Substitutions in a minibinder against a Scalindua integral membrane protein

An isoleucine midway along a target strand stands out at this site, with four of the starting binder's aliphatic side chains gathered around it. The target is an integral membrane protein from Scalindua, possibly just one domain of it, and the binder has 63 residues.

Target: MSENSMTNLTTDVEIKGTIKFEKVMNVDGKFEGELIADNGELIVGKTGIVKANIKVKNATIEGRLDGNIEAAEKVELKQNAQLLGDLQAKTLIIEEGVVFVGNCNVNPDGTKTEKQNVENQNIKVIKNI

Starting binder: SIPAYLDLQITLRDPDGDSAVFNVTAIVEPGEEDESVNDLLYRIIRYLIERFERLKAARRARN

Folding the sequences together gives this model.
Amino acid sequence: MSENSMTNLTTDVEIKGTIKFEKVMNVDGKFEGELIADNGELIVGKTGIVKANIKVKNATIEGRLDGNIEAAEKVELKQNAQLLGDLQAKTLIIEEGVVFVGNCNVNPDGTKTEKQNVENQNIKVIKNI
Amino acid sequence: SIPAYLDLQITLRDPDGDSAVFNVTAIVEPGEEDESVNDLLYRIIRYLIERFERLKAARRARN
Repeated sequence: MSENSMTNLTTDVEIKGTIKFEKVMNVDGKFEGELIADNGELIVGKTGIVKANIKVKNATIEGRLDGNIEAAEKVELKQNAQLLGDLQAKTLIIEEGVVFVGNCNVNPDGTKTEKQNVENQNIKVIKNI
Repeated sequence: SIPAYLDLQITLRDPDGDSAVFNVTAIVEPGEEDESVNDLLYRIIRYLIERFERLKAARRARN
């Protein structure tokens, strides 16, 4: 499909915070924070610069990621991608020119971890968006 | 589970040193949400860029 994401004229855009999504998300710009999708897919495009903790089902990295990535199934590092940090997945595919520095745990055993204590209700509607 | 949402601080800067910070919070209800949080975010950013340009123009007009 055609160009997506923000058009970068002369304004520098920095996004920080948390995004929880359901299906597919493309990041072609700067993002810092958390990206969460229990059954979703994250794509960090070639111009993407992400500094974040990521918890998704599948991830495809074409740009730069600094942080931890936990994928329930697959991580694909495309040509010339850069990953600094820890990675966990059942399947890892690495193309040519990838720079990966950090710990990698590619293990299909699916060892279960303890559940977390969750009790948050931070629902806000600030604008009419 | 928690529905899809955005809890963001978006900073816009230009080469002249002007800047603005916008706080964006949005919650998408399950089953009635827009298909693409990505498209929603893109539209928000373009809107904020337009707001940023208008703020700069208005400030200069008051001089």

That isoleucine is I15. The binder's first strand runs antiparallel beside it, with Y5, D7, Q9, T11 and R13 making backbone hydrogen bonds to target K20, T18, K16, E14 and D12, respectively. The binder's first helix adds side-chain packing. Every structure and binding effect here is computed, not measured.

(1) The E53Y variant looks like a worse binder than the starting design in the prediction. Binder E53, on the helix, only grazes target T11, whereas tyrosine lies against it and hydrogen-bonds to target T10 and T11. These added contacts do not explain the loss, and the glutamate stays.

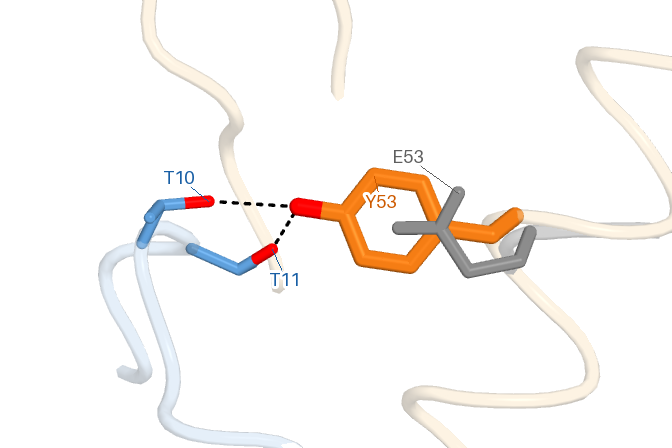
E53Y beside target T10 and T11, with the old side chain gray, the new one orange and target residues blue. The close-ups each come from a single predicted structure, whose polar contacts are dashed; the description keeps to bonds found in a majority of the models.

(2) The P3G/L55V variant shows better predicted binding and becomes the best design so far. In the binder's N-terminal loop, proline brushes target K20, while glycine also brushes F21 and E22. Helix position 55 has no lasting contact either way, and packing is lost between binder I2 and target K20, and binder I45 and target I15. A more flexible loop may help, but neither substitution can be credited alone.

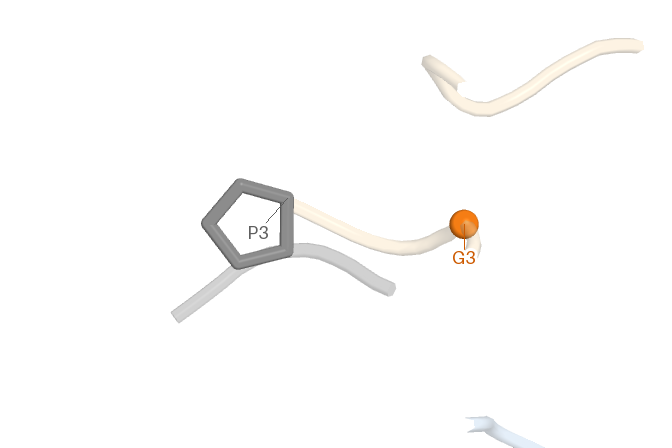
P3G, with the old binder superposed on the new pose and no target residue near enough to draw.

(3) The E33L variant is set against the best design so far, and its modelled binding is indistinguishable. Neither side chain at this binder loop position holds a contact with the target, so leucine presumably has nothing to bury itself against. It is not kept.

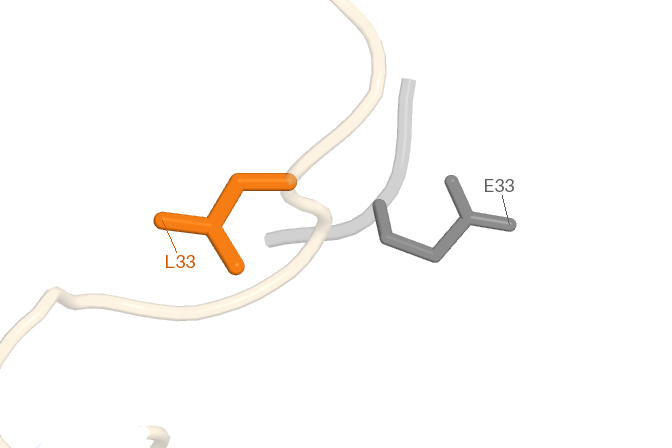
E33L, with the old binder superposed on the new pose and no target residue near enough to draw.

(4) Under F52Y/E53M, predicted affinity goes down. On the binder's helix, F52 rests against target T11, but tyrosine only skims it, as does the new M53, where glutamate had no persistent contact. Looser packing at 52 is a plausible cause, though the two effects cannot be separated.

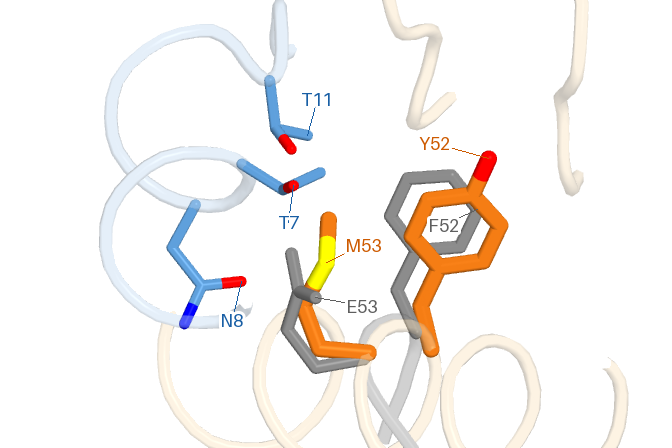
F52Y/E53M near target T7, N8 and T11, with the old binder superposed on the new pose.

(5) The I2V/L6Q variant is predicted to engage the target far less strongly than the best design so far. Beforehand, binder loop residue I2 grazes target E22 and strand residue L6 sits against target I19; afterwards, the binder cannot be placed reliably. I suspect the polar amide suits that isoleucine poorly, but I2V may contribute.

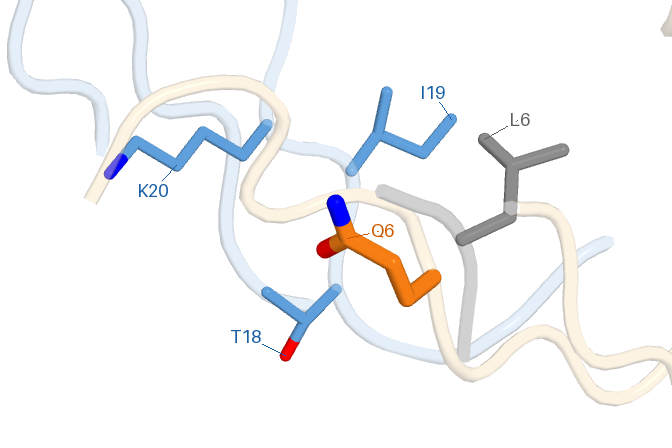
L6Q, superposed on the earlier design's pose, with target T18, I19 and K20.

(6) L12F is a computed regression from the best design so far. The ring meets target T11 and V13 from the binder's strand, just as leucine does, but binder I45 loses its packing against target V13, and binder Y5 against target T18. The extra bulk may disturb the wider fit.

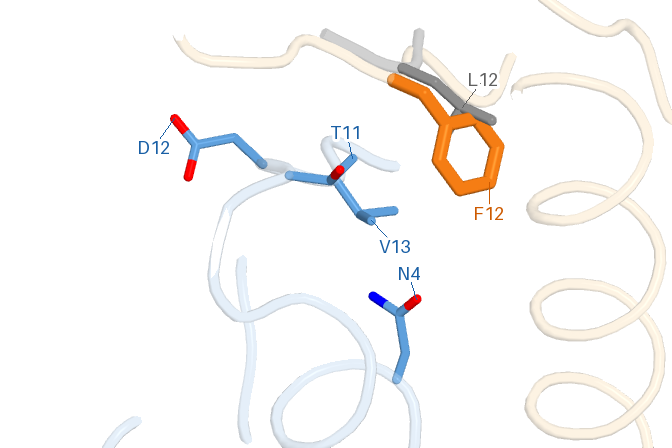
L12F among target N4, T11, D12 and V13.

(7) The R13K/D14S variant looks, as modelled, like a worse binder than the best design so far. At the end of the binder's strand, lysine keeps the backbone bond to target D12 and adds a salt bridge to target E14, while position 14 has no stable contact before or after. Nothing in these contacts accounts for the decline.

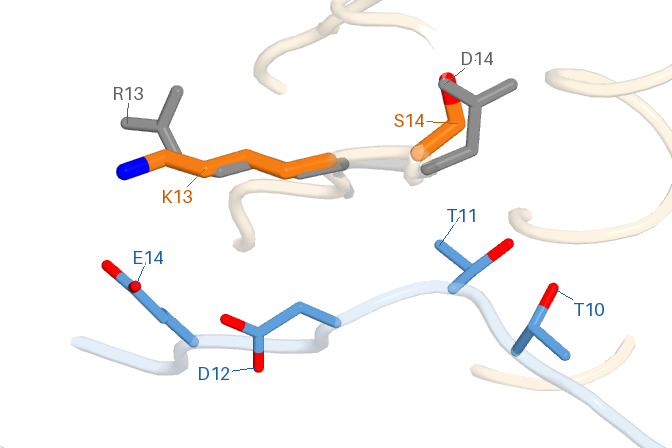
R13K/D14S with target T10, T11, D12 and E14.

(8) The F52L variant shows poorer predicted binding. Leucine gives up the helix's packing against target T11, and binder L12 loses its own packing there too. Together with variant 4, this suggests that phenylalanine's reach and unsubstituted ring suit this threonine.

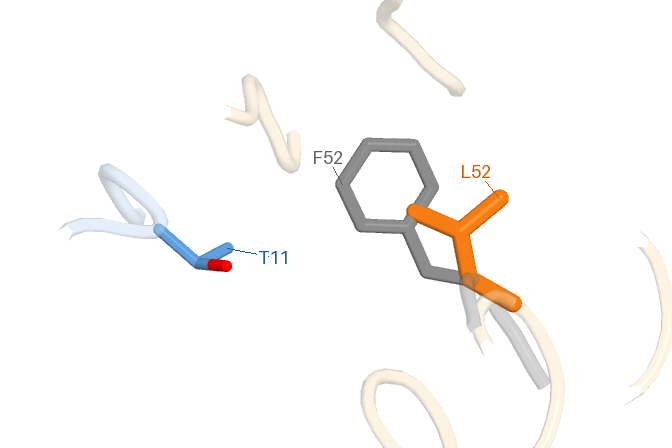
F52L beside target T11.

(9) Under R13A, predicted affinity falls sharply. The strand's backbone bond to target D12 survives; binder Y5 slips off target T18, and binder I45 regains target I15. Such small shifts hardly explain so large a loss. Arginine's long, positive side chain may suit the acidic target D12 and E14, although variant 7 hints that charge alone is not enough.

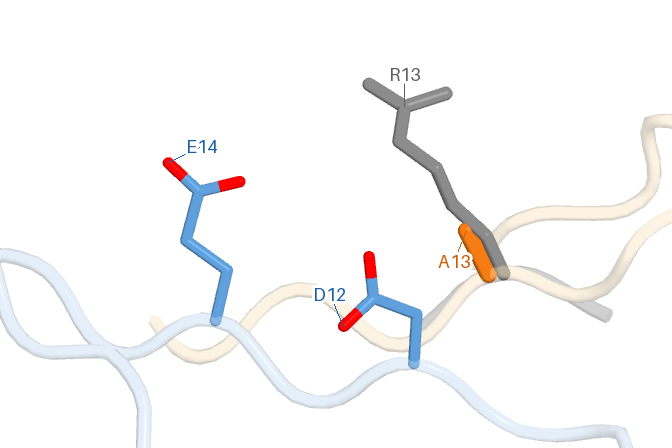
R13A with target D12 and E14.

(10) The A4I variant is set against the best design so far, and its computed binding is superior, so it is carried forward with P3G/L55V. Both side chains, at the start of the binder's strand, only brush target K20. However, binder G3 gains a backbone hydrogen bond with target E22, while binder N38 loses its packing against target M25. Beta-branched isoleucine favors an extended backbone and may thereby lengthen the strand pairing.

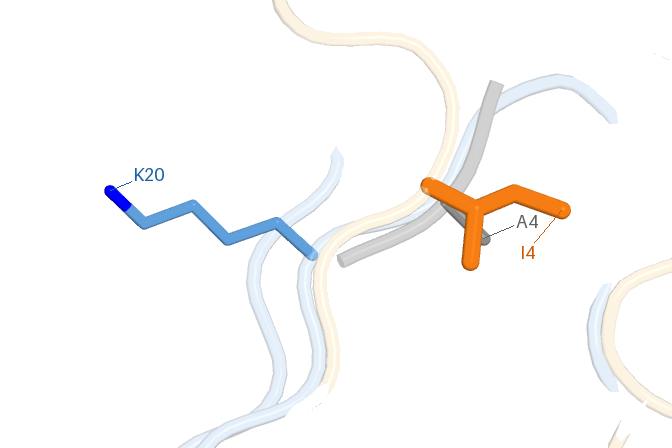
A4I beside target K20.

(11) The Q9E variant is expected to engage the target about as strongly as the best design so far, and is not kept. This strand position bonds to target K16 through the backbone in both cases, and the new carboxylate forms no salt bridge with the lysine.

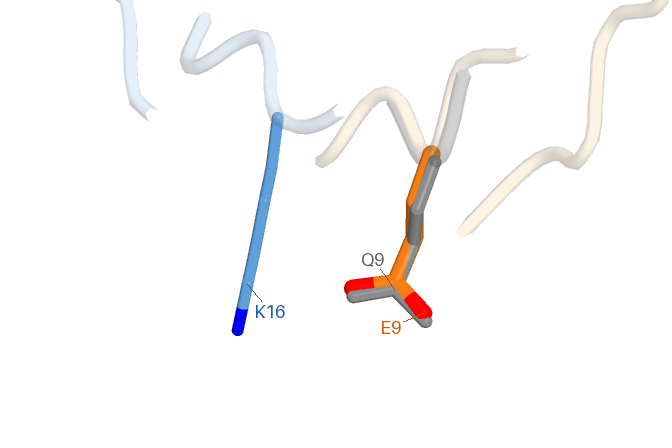
Q9E beside target K16.

(12) Q9E/P15E brings essentially no predicted change from the best design so far. Binder position 9 again keeps its backbone bond to target K16, and in the loop after the strand, glutamate settles against target T10, which proline only grazes. Neither substitution is retained.

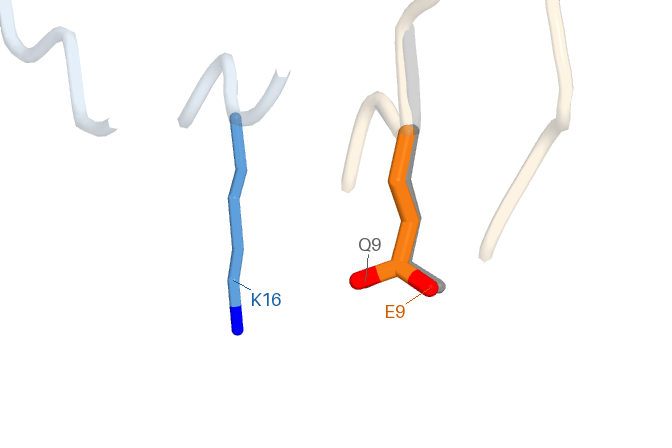
The Q9E substitution with target K16.

(13) The P30E variant looks like neither a better nor a worse binder in the prediction, so proline stays. A glancing loop contact with target E22 becomes a close approach of two negative charges, while binder I2 gains a backbone hydrogen bond to target K20. These may cancel, or both may matter little.

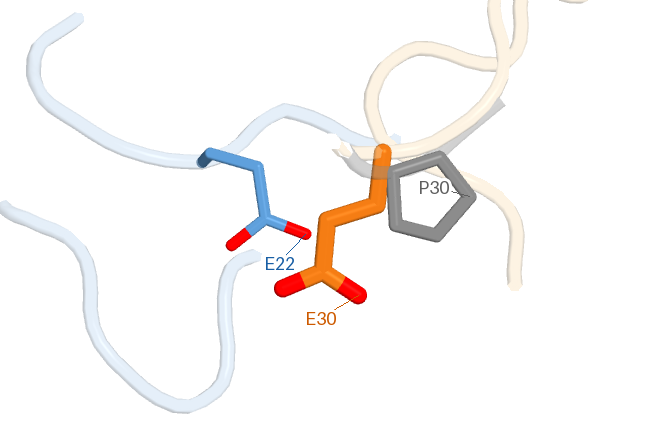
P30E beside target E22.

(14) The P15E/Y47E variant shows essentially unchanged predicted binding and is set aside. Binder E15 again lies closer against target T10 than proline does, and helix position 47 has no lasting contact with either side chain. Binder G3 loses its backbone pairing with target E22, which cautions against crediting that bond alone for variant 10.

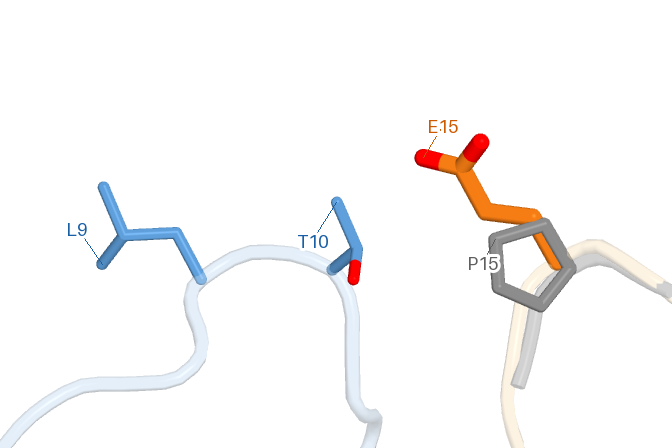
P15E with target L9 and T10.

(15) The L6Y/R13S variant is set against the best design so far, and its modelled binding is far inferior. Binder L6 had covered target I19, and R13 had both its backbone bond to target D12 and, in this design, a salt bridge to target E14. The variant yields no dependable binding mode. Losing arginine could be enough, given variant 9, so the cost of tyrosine is unknown.

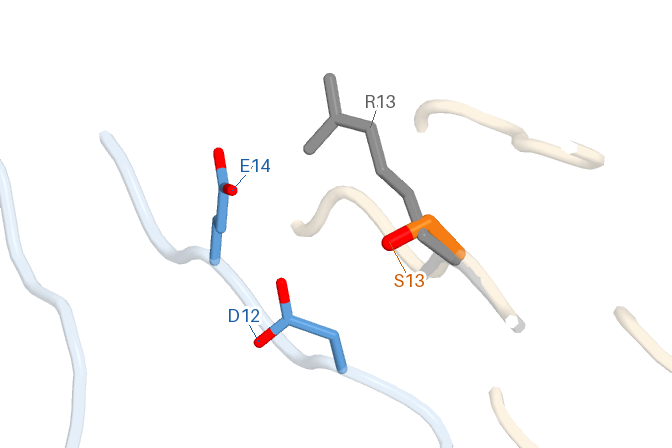
R13S, superposed on the earlier design's pose, with target D12 and E14.

(16) Under L12E, predicted affinity drops steeply. Leucine fits against target T11 and V13, whereas with glutamate no trustworthy complex emerges. Burying a charge beside valine is probably costly, and with variant 6 this suggests that the position needs both hydrophobicity and moderate size.

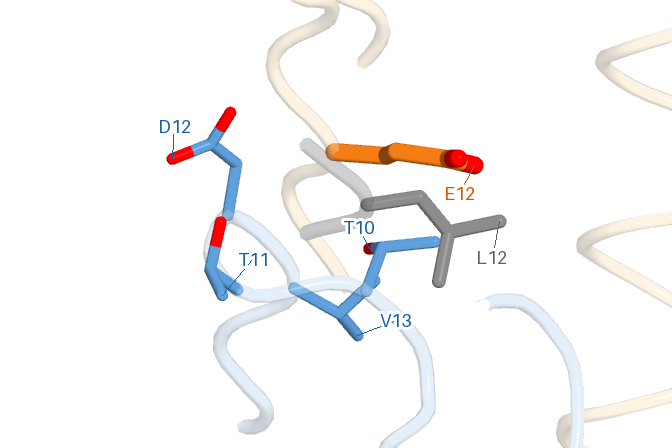
L12E among target T10, T11, D12 and V13.

(17) The P15E/P30E variant is predicted to engage the target about as strongly as the best design so far, and is not adopted. Replacing the light contacts of two loop prolines, binder E15 rests on target T10 and binder E30 approaches the like charge of target E22. Both loops appear tolerant of glutamate.

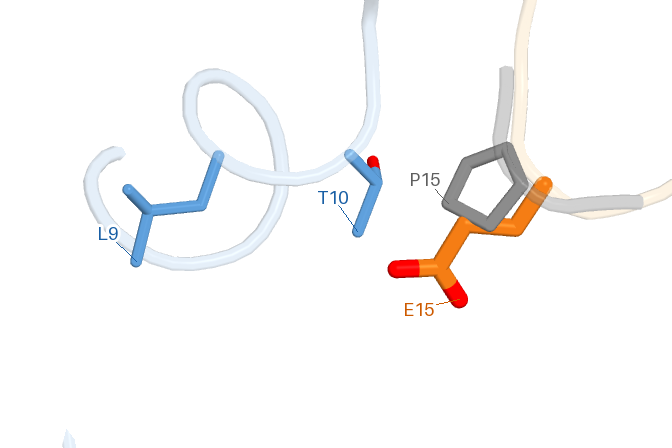
The P15E substitution beside target L9 and T10.

The best design overall is variant 10, carrying P3G/A4I/L55V. It is predicted to bind far better than the starting design, with a confidently modelled interface.

Final binder: SIGIYLDLQITLRDPDGDSAVFNVTAIVEPGEEDESVNDLLYRIIRYLIERFERVKAARRARN

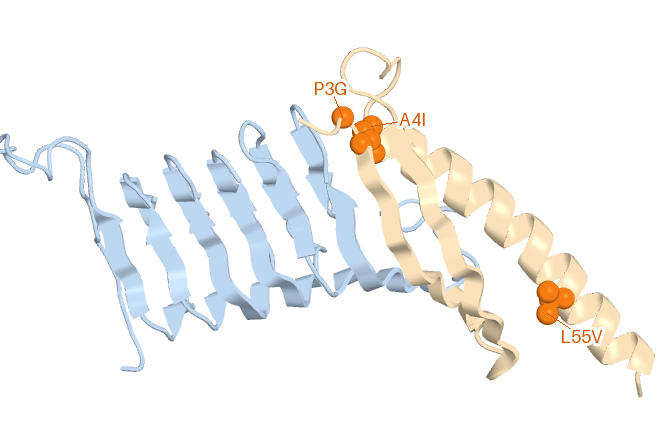
The final complex, with the target pale blue, the binder pale orange and side chains that differ from the start as orange spheres.

The predictions favor a binder that pairs a strand with target residues 12 to 22, through the backbone of binder positions 3, 5, 7, 9, 11 and 13. Between these, they favor nonpolar side chains: binder L6 and L8 on target I19, L8 and I10 on target I15, and L12 on target T11 and V13. From the helix, V37 covers target F21 and M25, I45 target V13, and F52 target T11. Of these packing positions, only 12 and 52 are probed singly, and they prefer leucine and phenylalanine, respectively. Arginine is favored at binder position 13, as is isoleucine at 4 following glycine at 3.

The changes to avoid in the binder are charge or extra bulk at 12, a short side chain at 13, leucine at 52 and, less certainly, polar replacements at 6 or 52. Glutamate at 9, 15, 30 or 47 is tolerated without benefit, and an added hydrogen bond or salt bridge at the rim does not by itself promise better predicted binding.